The target was a bacterial DUF2442 domain-containing protein, possibly a single domain of it, with this sequence: MLKVKNVIANDDYTLFVELSDGRSGIFDVKPYLEKGVFTQLQDLSYFKQVKPFFCGIVWPNEQDLSADTLVHGLKQVKAA

The binder was an antibody Fv, which started as: VH: EVKLLESGPGLVAPSESLSITCTISGFDLEIAAISWIRQPPGKGLEWLGVIMRLGDTYFNSLFKSRLSITRDNSKSQVFLEMDSLQTDDTAMYYCAKMSYREQLGYWGQGTSVTVSS VL: EIVMTQSPKFMSTSIGDRVNITCKATQNVENQLTWYQQKPGQSPQALIFLISKRYTGVPARFTGSGSGTDFTLTINNVKSEDLADYFCLQIEDAPATFGSGTKLEIK

Predicted starting complex, target first:
Amino acid sequence: MLKVKNVIANDDYTLFVELSDGRSGIFDVKPYLEKGVFTQLQDLSYFKQVKPFFCGIVWPNEQDLSADTLVHGLKQVKAA
Amino acid sequence: EVKLLESGPGLVAPSESLSITCTISGFDLEIAAISWIRQPPGKGLEWLGVIMRLGDTYFNSLFKSRLSITRDNSKSQVFLEMDSLQTDDTAMYYCAKMSYREQLGYWGQGTSVTVSS
Amino acid sequence: EIVMTQSPKFMSTSIGDRVNITCKATQNVENQLTWYQQKPGQSPQALIFLISKRYTGVPARFTGSGSGTDFTLTINNVKSEDLADYFCLQIEDAPATFGSGTKLEIK
Repeated sequence: MLKVKNVIANDDYTLFVELSDGRSGIFDVKPYLEKGVFTQLQDLSYFKQVKPFFCGIVWPNEQDLSADTLVHGLKQVKAA
Repeated sequence: EVKLLESGPGLVAPSESLSITCTISGFDLEIAAISWIRQPPGKGLEWLGVIMRLGDTYFNSLFKSRLSITRDNSKSQVFLEMDSLQTDDTAMYYCAKMSYREQLGYWGQGTSVTVSS
Repeated sequence: EIVMTQSPKFMSTSIGDRVNITCKATQNVENQLTWYQQKPGQSPQALIFLISKRYTGVPARFTGSGSGTDFTLTINNVKSEDLADYFCLQIEDAPATFGSGTKLEIK
């Protein structure tokens, strides 16, 4: 199963994501910021508290996104 | 007061489909991530899959071609569908709340499903 | 997937004893380890989460310990109502996997 190995929140409401299959890139969270309980993510200090959990990522008040959602929206970072 | 209650058909004929409803109550109106688990008679527990808060699903690969999990937040309900049942799908089926803070701490009482001609 | 192996499979004990039930994972599961009690004819009831935290209402005689791949549930001062099957669960990786189970009987 696909898993998030590492997640780092950026100031522009994007995430740097590293996946268990070696893919990595930038995921844009802005489309989610108006969706119910996800509106709390608009607080940047809260947004930065994201961590890997199970088959995705989670914020402290249990907002979650799956690894599959992340990979489908992932803009891969090219190697220099 | 987190409460989950499973409701299913009881008896299913071989090759037919199973539909089970998990009804959530006893807390605010938001639906959490919900896992489905089953326990065949006299055997251990098998995790089937999860539906996350925005509707994303993950399935155990042993079952994933046969499973569908959906949610209706307006009814506080989560639905498990399983296709092509055989007699070895006979089990107690549970829904449970999955969370980072409390893990898989809150389970329904289960609903018994028997697959028999 | 991560395999969870419990030991012993089967234990017979006396009221007042201390028992240890172990759970071993094939991979590091960090602290994502939960213990369950399943009494005859009942659904599983959660005892301990995050290795060592008791769920509300769980008696203090149930304690959890361990780290990484090796975990122990300890039942101090066993009581007759402790007759049950006991299971561990990991949710570090999907699929979530349960331990093989330990049946505790009272002499």

The site on the target combined helical residues such as Tyr32 and Phe38, a strand from Glu62 to Ser66, and loop residues including Met1, Lys3, Phe53 and Phe54. Below, antibody residues are labelled heavy or light and numbered sequentially along each chain, and unlabelled residues belong to the target. Every structure and binding outcome was computed, not measured. Each design was compared with the parent sequence, meaning the best one up to that point.

The first substitution was heavy Y100S, in CDR-H3. The tyrosine had hydrogen-bonded to Lys51 and lain against Lys51, Phe53 and Val58, with its backbone bonded to Glu62. Predicted affinity went up, and this design became the parent sequence. Serine lost Lys51 but kept Phe53 and the backbone bond, and it added a hydrogen bond to Glu62. A small hydroxyl side chain may have suited this acidic neighbor better than a bulky ring did.

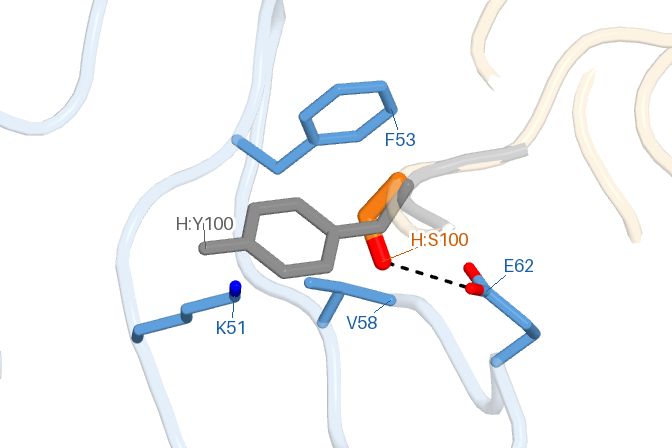
Heavy Y100S beside target Lys51, Phe53, Val58 and Glu62, with the old side chain in gray, the new one in orange and target residues in blue. Here and below, any dashes link polar atoms that lie close in one sampled model; a bond that most other predictions lack is treated as absent in the text.

Light E92Q, in CDR-L3, altered a glutamate that formed a salt bridge with Lys3. Introducing it gave looser predicted binding, so the parent sequence stayed. Glutamine only grazed Lys3 and Phase-adjacent contacts shifted around heavy Tyr58. Since the two side chains are similar in size, the missing charge was the likely cause.

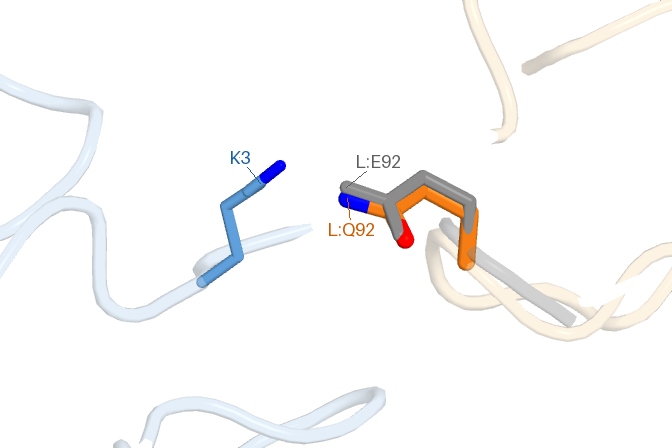
Light E92Q beside target Lys3.

Heavy R101D reversed a CDR-H3 charge. The arginine had met Glu62 through both a salt bridge and a backbone hydrogen bond. The prediction was no real change in binding, and arginine was retained. Aspartate put a like charge near Glu62 but preserved the backbone bond, suggesting that the main chain mattered more here than the side chain.

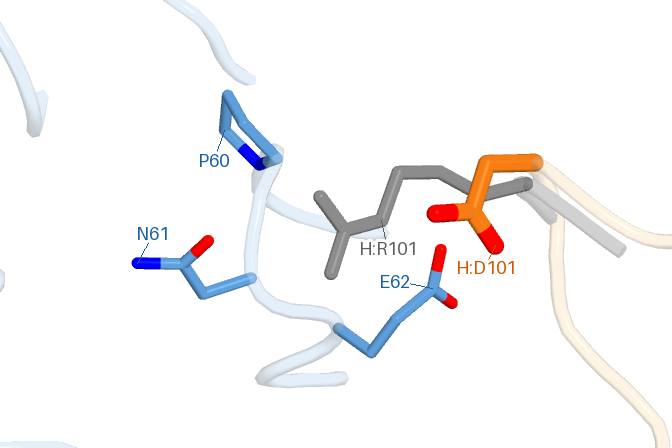
Heavy R101D beside target Pro60, Asn61 and Glu62.

In CDR-H2, heavy L54Y replaced a leucine nestled against Tyr32 and Phe38. Against the parent sequence, the variant was predicted to bind more weakly and was dropped. Tyrosine reached Phe38 but not Tyr32, and heavy Met52 and Arg53 each lost a contact. The larger ring probably fitted this aromatic patch poorly and disturbed the loop.

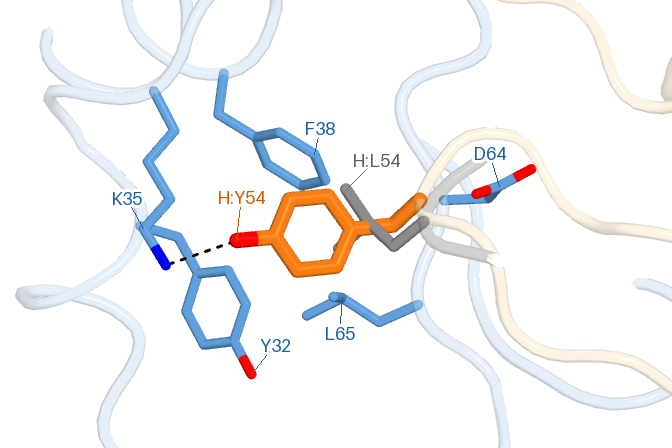
Heavy L54Y beside target Tyr32, Lys35, Phe38, Asp64 and Leu65.

Heavy D56E lengthened a CDR-H2 aspartate that rested on Ser66 and hydrogen-bonded to Ser66 and Thr69. The computed call was that binding went down, leaving the parent sequence unchanged. Glutamate kept those bonds and added one to the Ser66 backbone, but its longer reach brought its charge close to Asp64. Repulsion may have outweighed the extra bond.

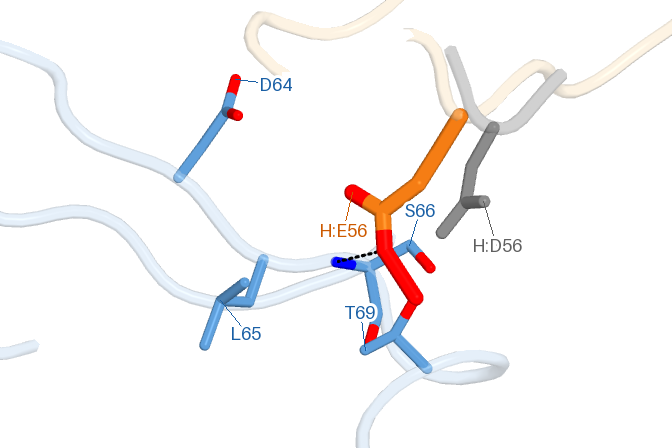
Heavy D56E beside target Asp64, Leu65, Ser66 and Thr69.

Heavy D56R put a positive charge in place of that same aspartate, the partner of Ser66 and Thr69. It was predicted to be roughly neutral for binding and was not adopted. Arginine gave up the hydrogen bonds, stayed against Ser66 and formed a salt bridge with Asp68. The new pairing plausibly compensated for the old ones.

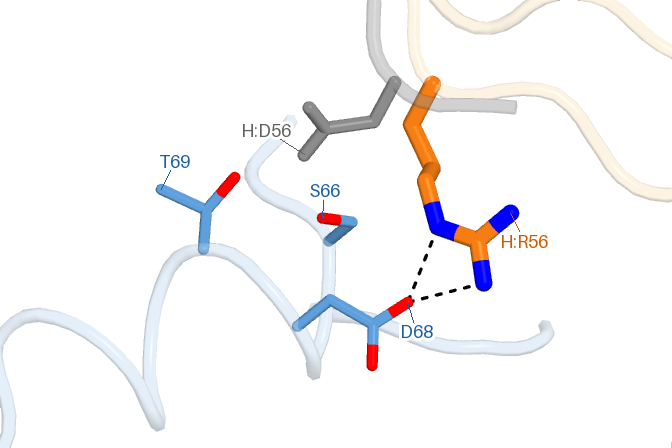
Heavy D56R beside target Ser66, Asp68 and Thr69.

Heavy Y58T shrank a CDR-H2 tyrosine that touched Met1, Cys55, Ser66 and Asp68 and hydrogen-bonded to the backbone of Ala67 and Asp68. Modelled affinity rose, making this the new parent sequence. Threonine kept only Cys55, but heavy Met52 now reached Cys55 and Leu65, and heavy Leu54 reached Lys35. Removing the ring may have let the rest of the loop settle closer, so a well-connected residue was not necessarily the best fit.

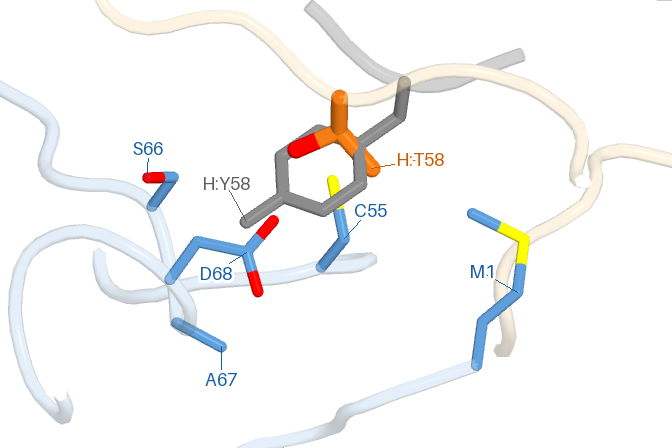
Heavy Y58T beside target Met1, Cys55, Ser66, Ala67 and Asp68.

In CDR-H1, heavy E30F exchanged a glutamate lying against Val37. With this substitution, predicted binding held about steady, and the parent sequence stood. Phenylalanine also lay against Val37, while heavy Ile31 lost its contact there and heavy Met98 regained one with Phe53. The added hydrophobic surface apparently offered little net gain.

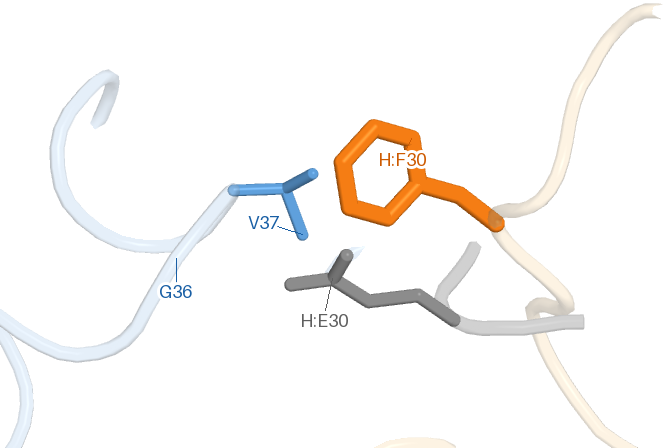
Heavy E30F beside target Gly36 and Val37.

Heavy D56N removed the charge from the aspartate that bonded to Thr69 and, by now, to both the side chain and backbone of Ser66. The model made this a worse binder, and it was set aside. Asparagine kept only the Thr69 bond, and the recently gained Leu65 and Lys35 contacts disappeared. Unlike arginine, it found no new partner to offset the lost Ser66 bonds, which likely explained the decline.

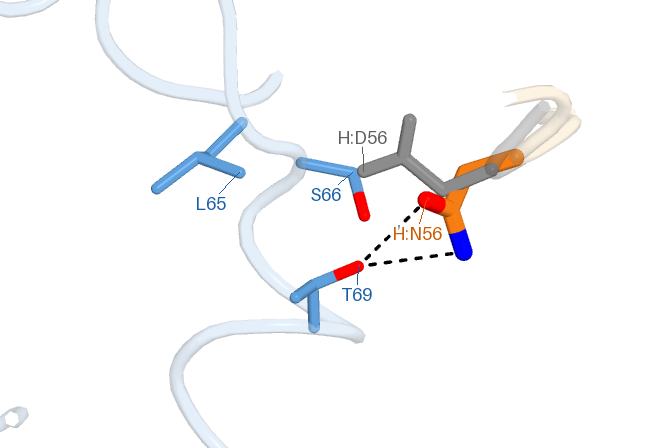
Heavy D56N beside target Leu65, Ser66 and Thr69.

Heavy A33P changed a CDR-H1 alanine that only brushed Asp64. The variant was predicted to bind far more weakly than the parent sequence and was discarded. Proline brushed Asp64 just as lightly, so the direct contact did not explain the drop. Heavy Ile31 lost Val37 and heavy Met52 lost Cys55 and Leu65, hinting that proline's constrained backbone displaced its neighbors.

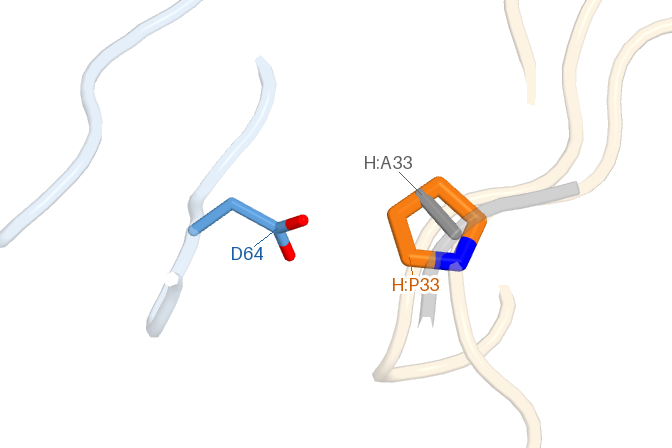
Heavy A33P beside target Asp64.

Heavy R53I replaced a CDR-H2 arginine that lay against Glu62 and Asp64, formed salt bridges with both, and made backbone hydrogen bonds involving each. The computed verdict was that binding went up, and this design became the parent sequence. Isoleucine kept the backbone bond to Asp64 and fitted against Phe38, Gln63 and Asp64. Heavy Ile31 gained Glu62 and Gln63, and heavy Val50 gained Phe54, although the Leu65 and Lys35 contacts were lost. Close nonpolar packing seemed to be worth more here than the salt bridges.

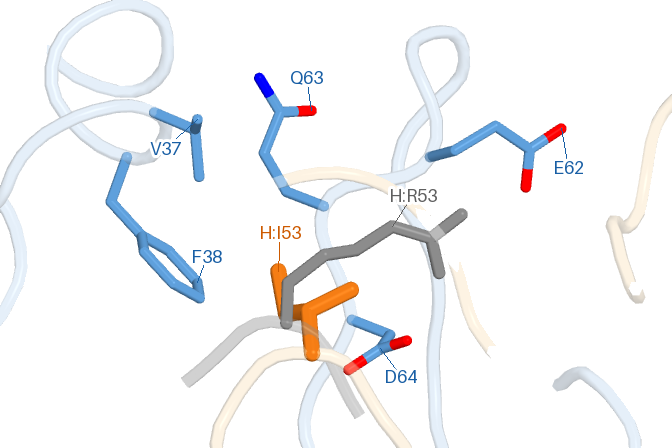
Heavy R53I beside target Val37, Phe38, Glu62, Gln63 and Asp64.

Heavy R101L returned to the arginine that paired with Glu62 and also bonded to the Pro60 backbone. It was expected to be about neutral for binding, so arginine again remained. Leucine kept only the backbone hydrogen bond to Glu62. Positive, negative and nonpolar side chains had now performed similarly, consistent with that shared bond being the useful feature.

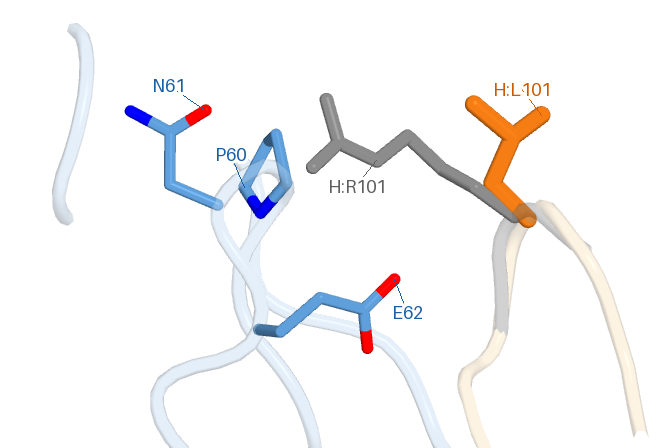
Heavy R101L beside target Pro60, Asn61 and Glu62.

Heavy L54P revisited the leucine against Tyr32 and Phe38. Predicted affinity fell sharply, and the parent sequence was kept. Proline touched Phe38 and Asp64 but, like tyrosine, lost Tyr32. The new contacts of heavy Ile31 and Val50 also vanished, so a distorted loop may have compounded the loss.

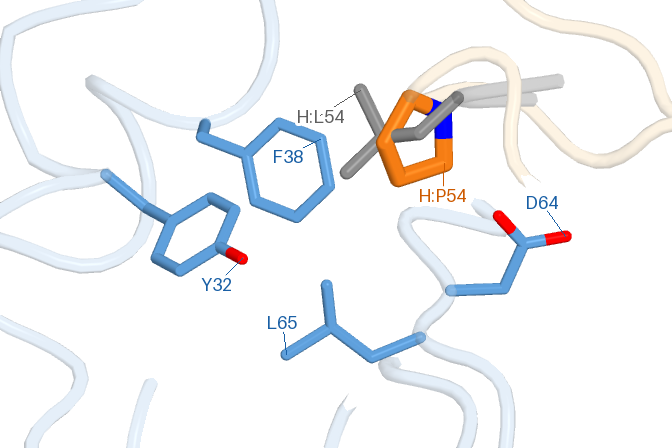
Heavy L54P beside target Tyr32, Phe38, Asp64 and Leu65.

Light A96G removed a CDR-L3 methyl group that rested on Phe54. Predicted binding stayed about level, and alanine was retained. Glycine scarcely reached Phe54, but several other antibody residues surrounded that ring, which probably made this small contact dispensable.

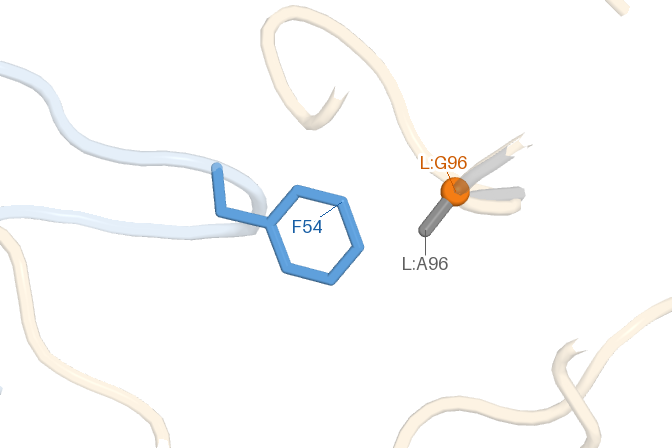
Light A96G beside target Phe54.

Heavy I53E placed an acid where isoleucine had fitted against Phe38, Gln63 and Asp64. The result was a far worse predicted binder, and it was not carried forward. Glutamate touched Asp64 and bonded to its backbone, but lost Phe38 and Gln63, while heavy Ile31 and Val50 again lost their added contacts. Lost packing combined with repulsion from Asp64 was the likely reason.

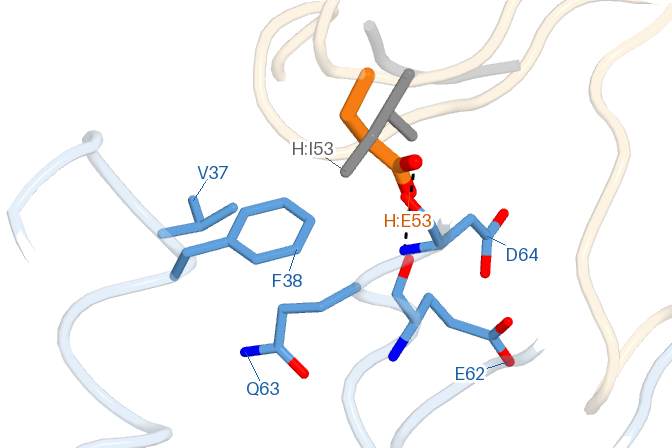
Heavy I53E beside target Val37, Phe38, Glu62, Gln63 and Asp64.

The best design overall carried heavy Y100S, Y58T and R53I. It had a confidently modelled interface and was predicted to bind far better than the starting antibody: VH: EVKLLESGPGLVAPSESLSITCTISGFDLEIAAISWIRQPPGKGLEWLGVIMILGDTTFNSLFKSRLSITRDNSKSQVFLEMDSLQTDDTAMYYCAKMSSREQLGYWGQGTSVTVSS VL: EIVMTQSPKFMSTSIGDRVNITCKATQNVENQLTWYQQKPGQSPQALIFLISKRYTGVPARFTGSGSGTDFTLTINNVKSEDLADYFCLQIEDAPATFGSGTKLEIK

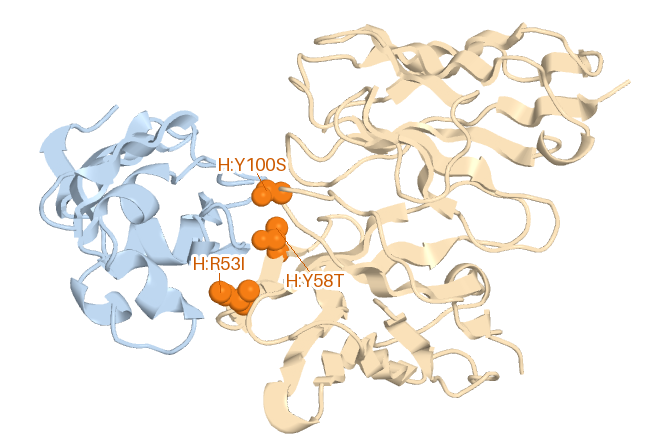
The final complex, with the target in pale blue, the binder in pale orange and side chains that differ from the start as orange spheres.

For this target, the predictions favored aliphatic side chains against the helical aromatic patch, with isoleucine at heavy 53 on Phe38 and leucine at heavy 54 spanning Tyr32 and Phe38. They preferred small hydroxyl residues to tyrosine at heavy 58 and heavy 100, the latter bonding to Glu62. They also favored an acid at light 92 for Lys3, and aspartate at heavy 56 for Ser66 and Thr69, with arginine a comparable alternative there. Heavy 30, heavy 101 and light 96 tolerated the substitutions tried. The changes to avoid were proline at heavy 33 or 54, tyrosine at heavy 54, glutamate near Asp64 at heavy 53 or 56, and neutral amides in place of the acids at heavy 56 and light 92.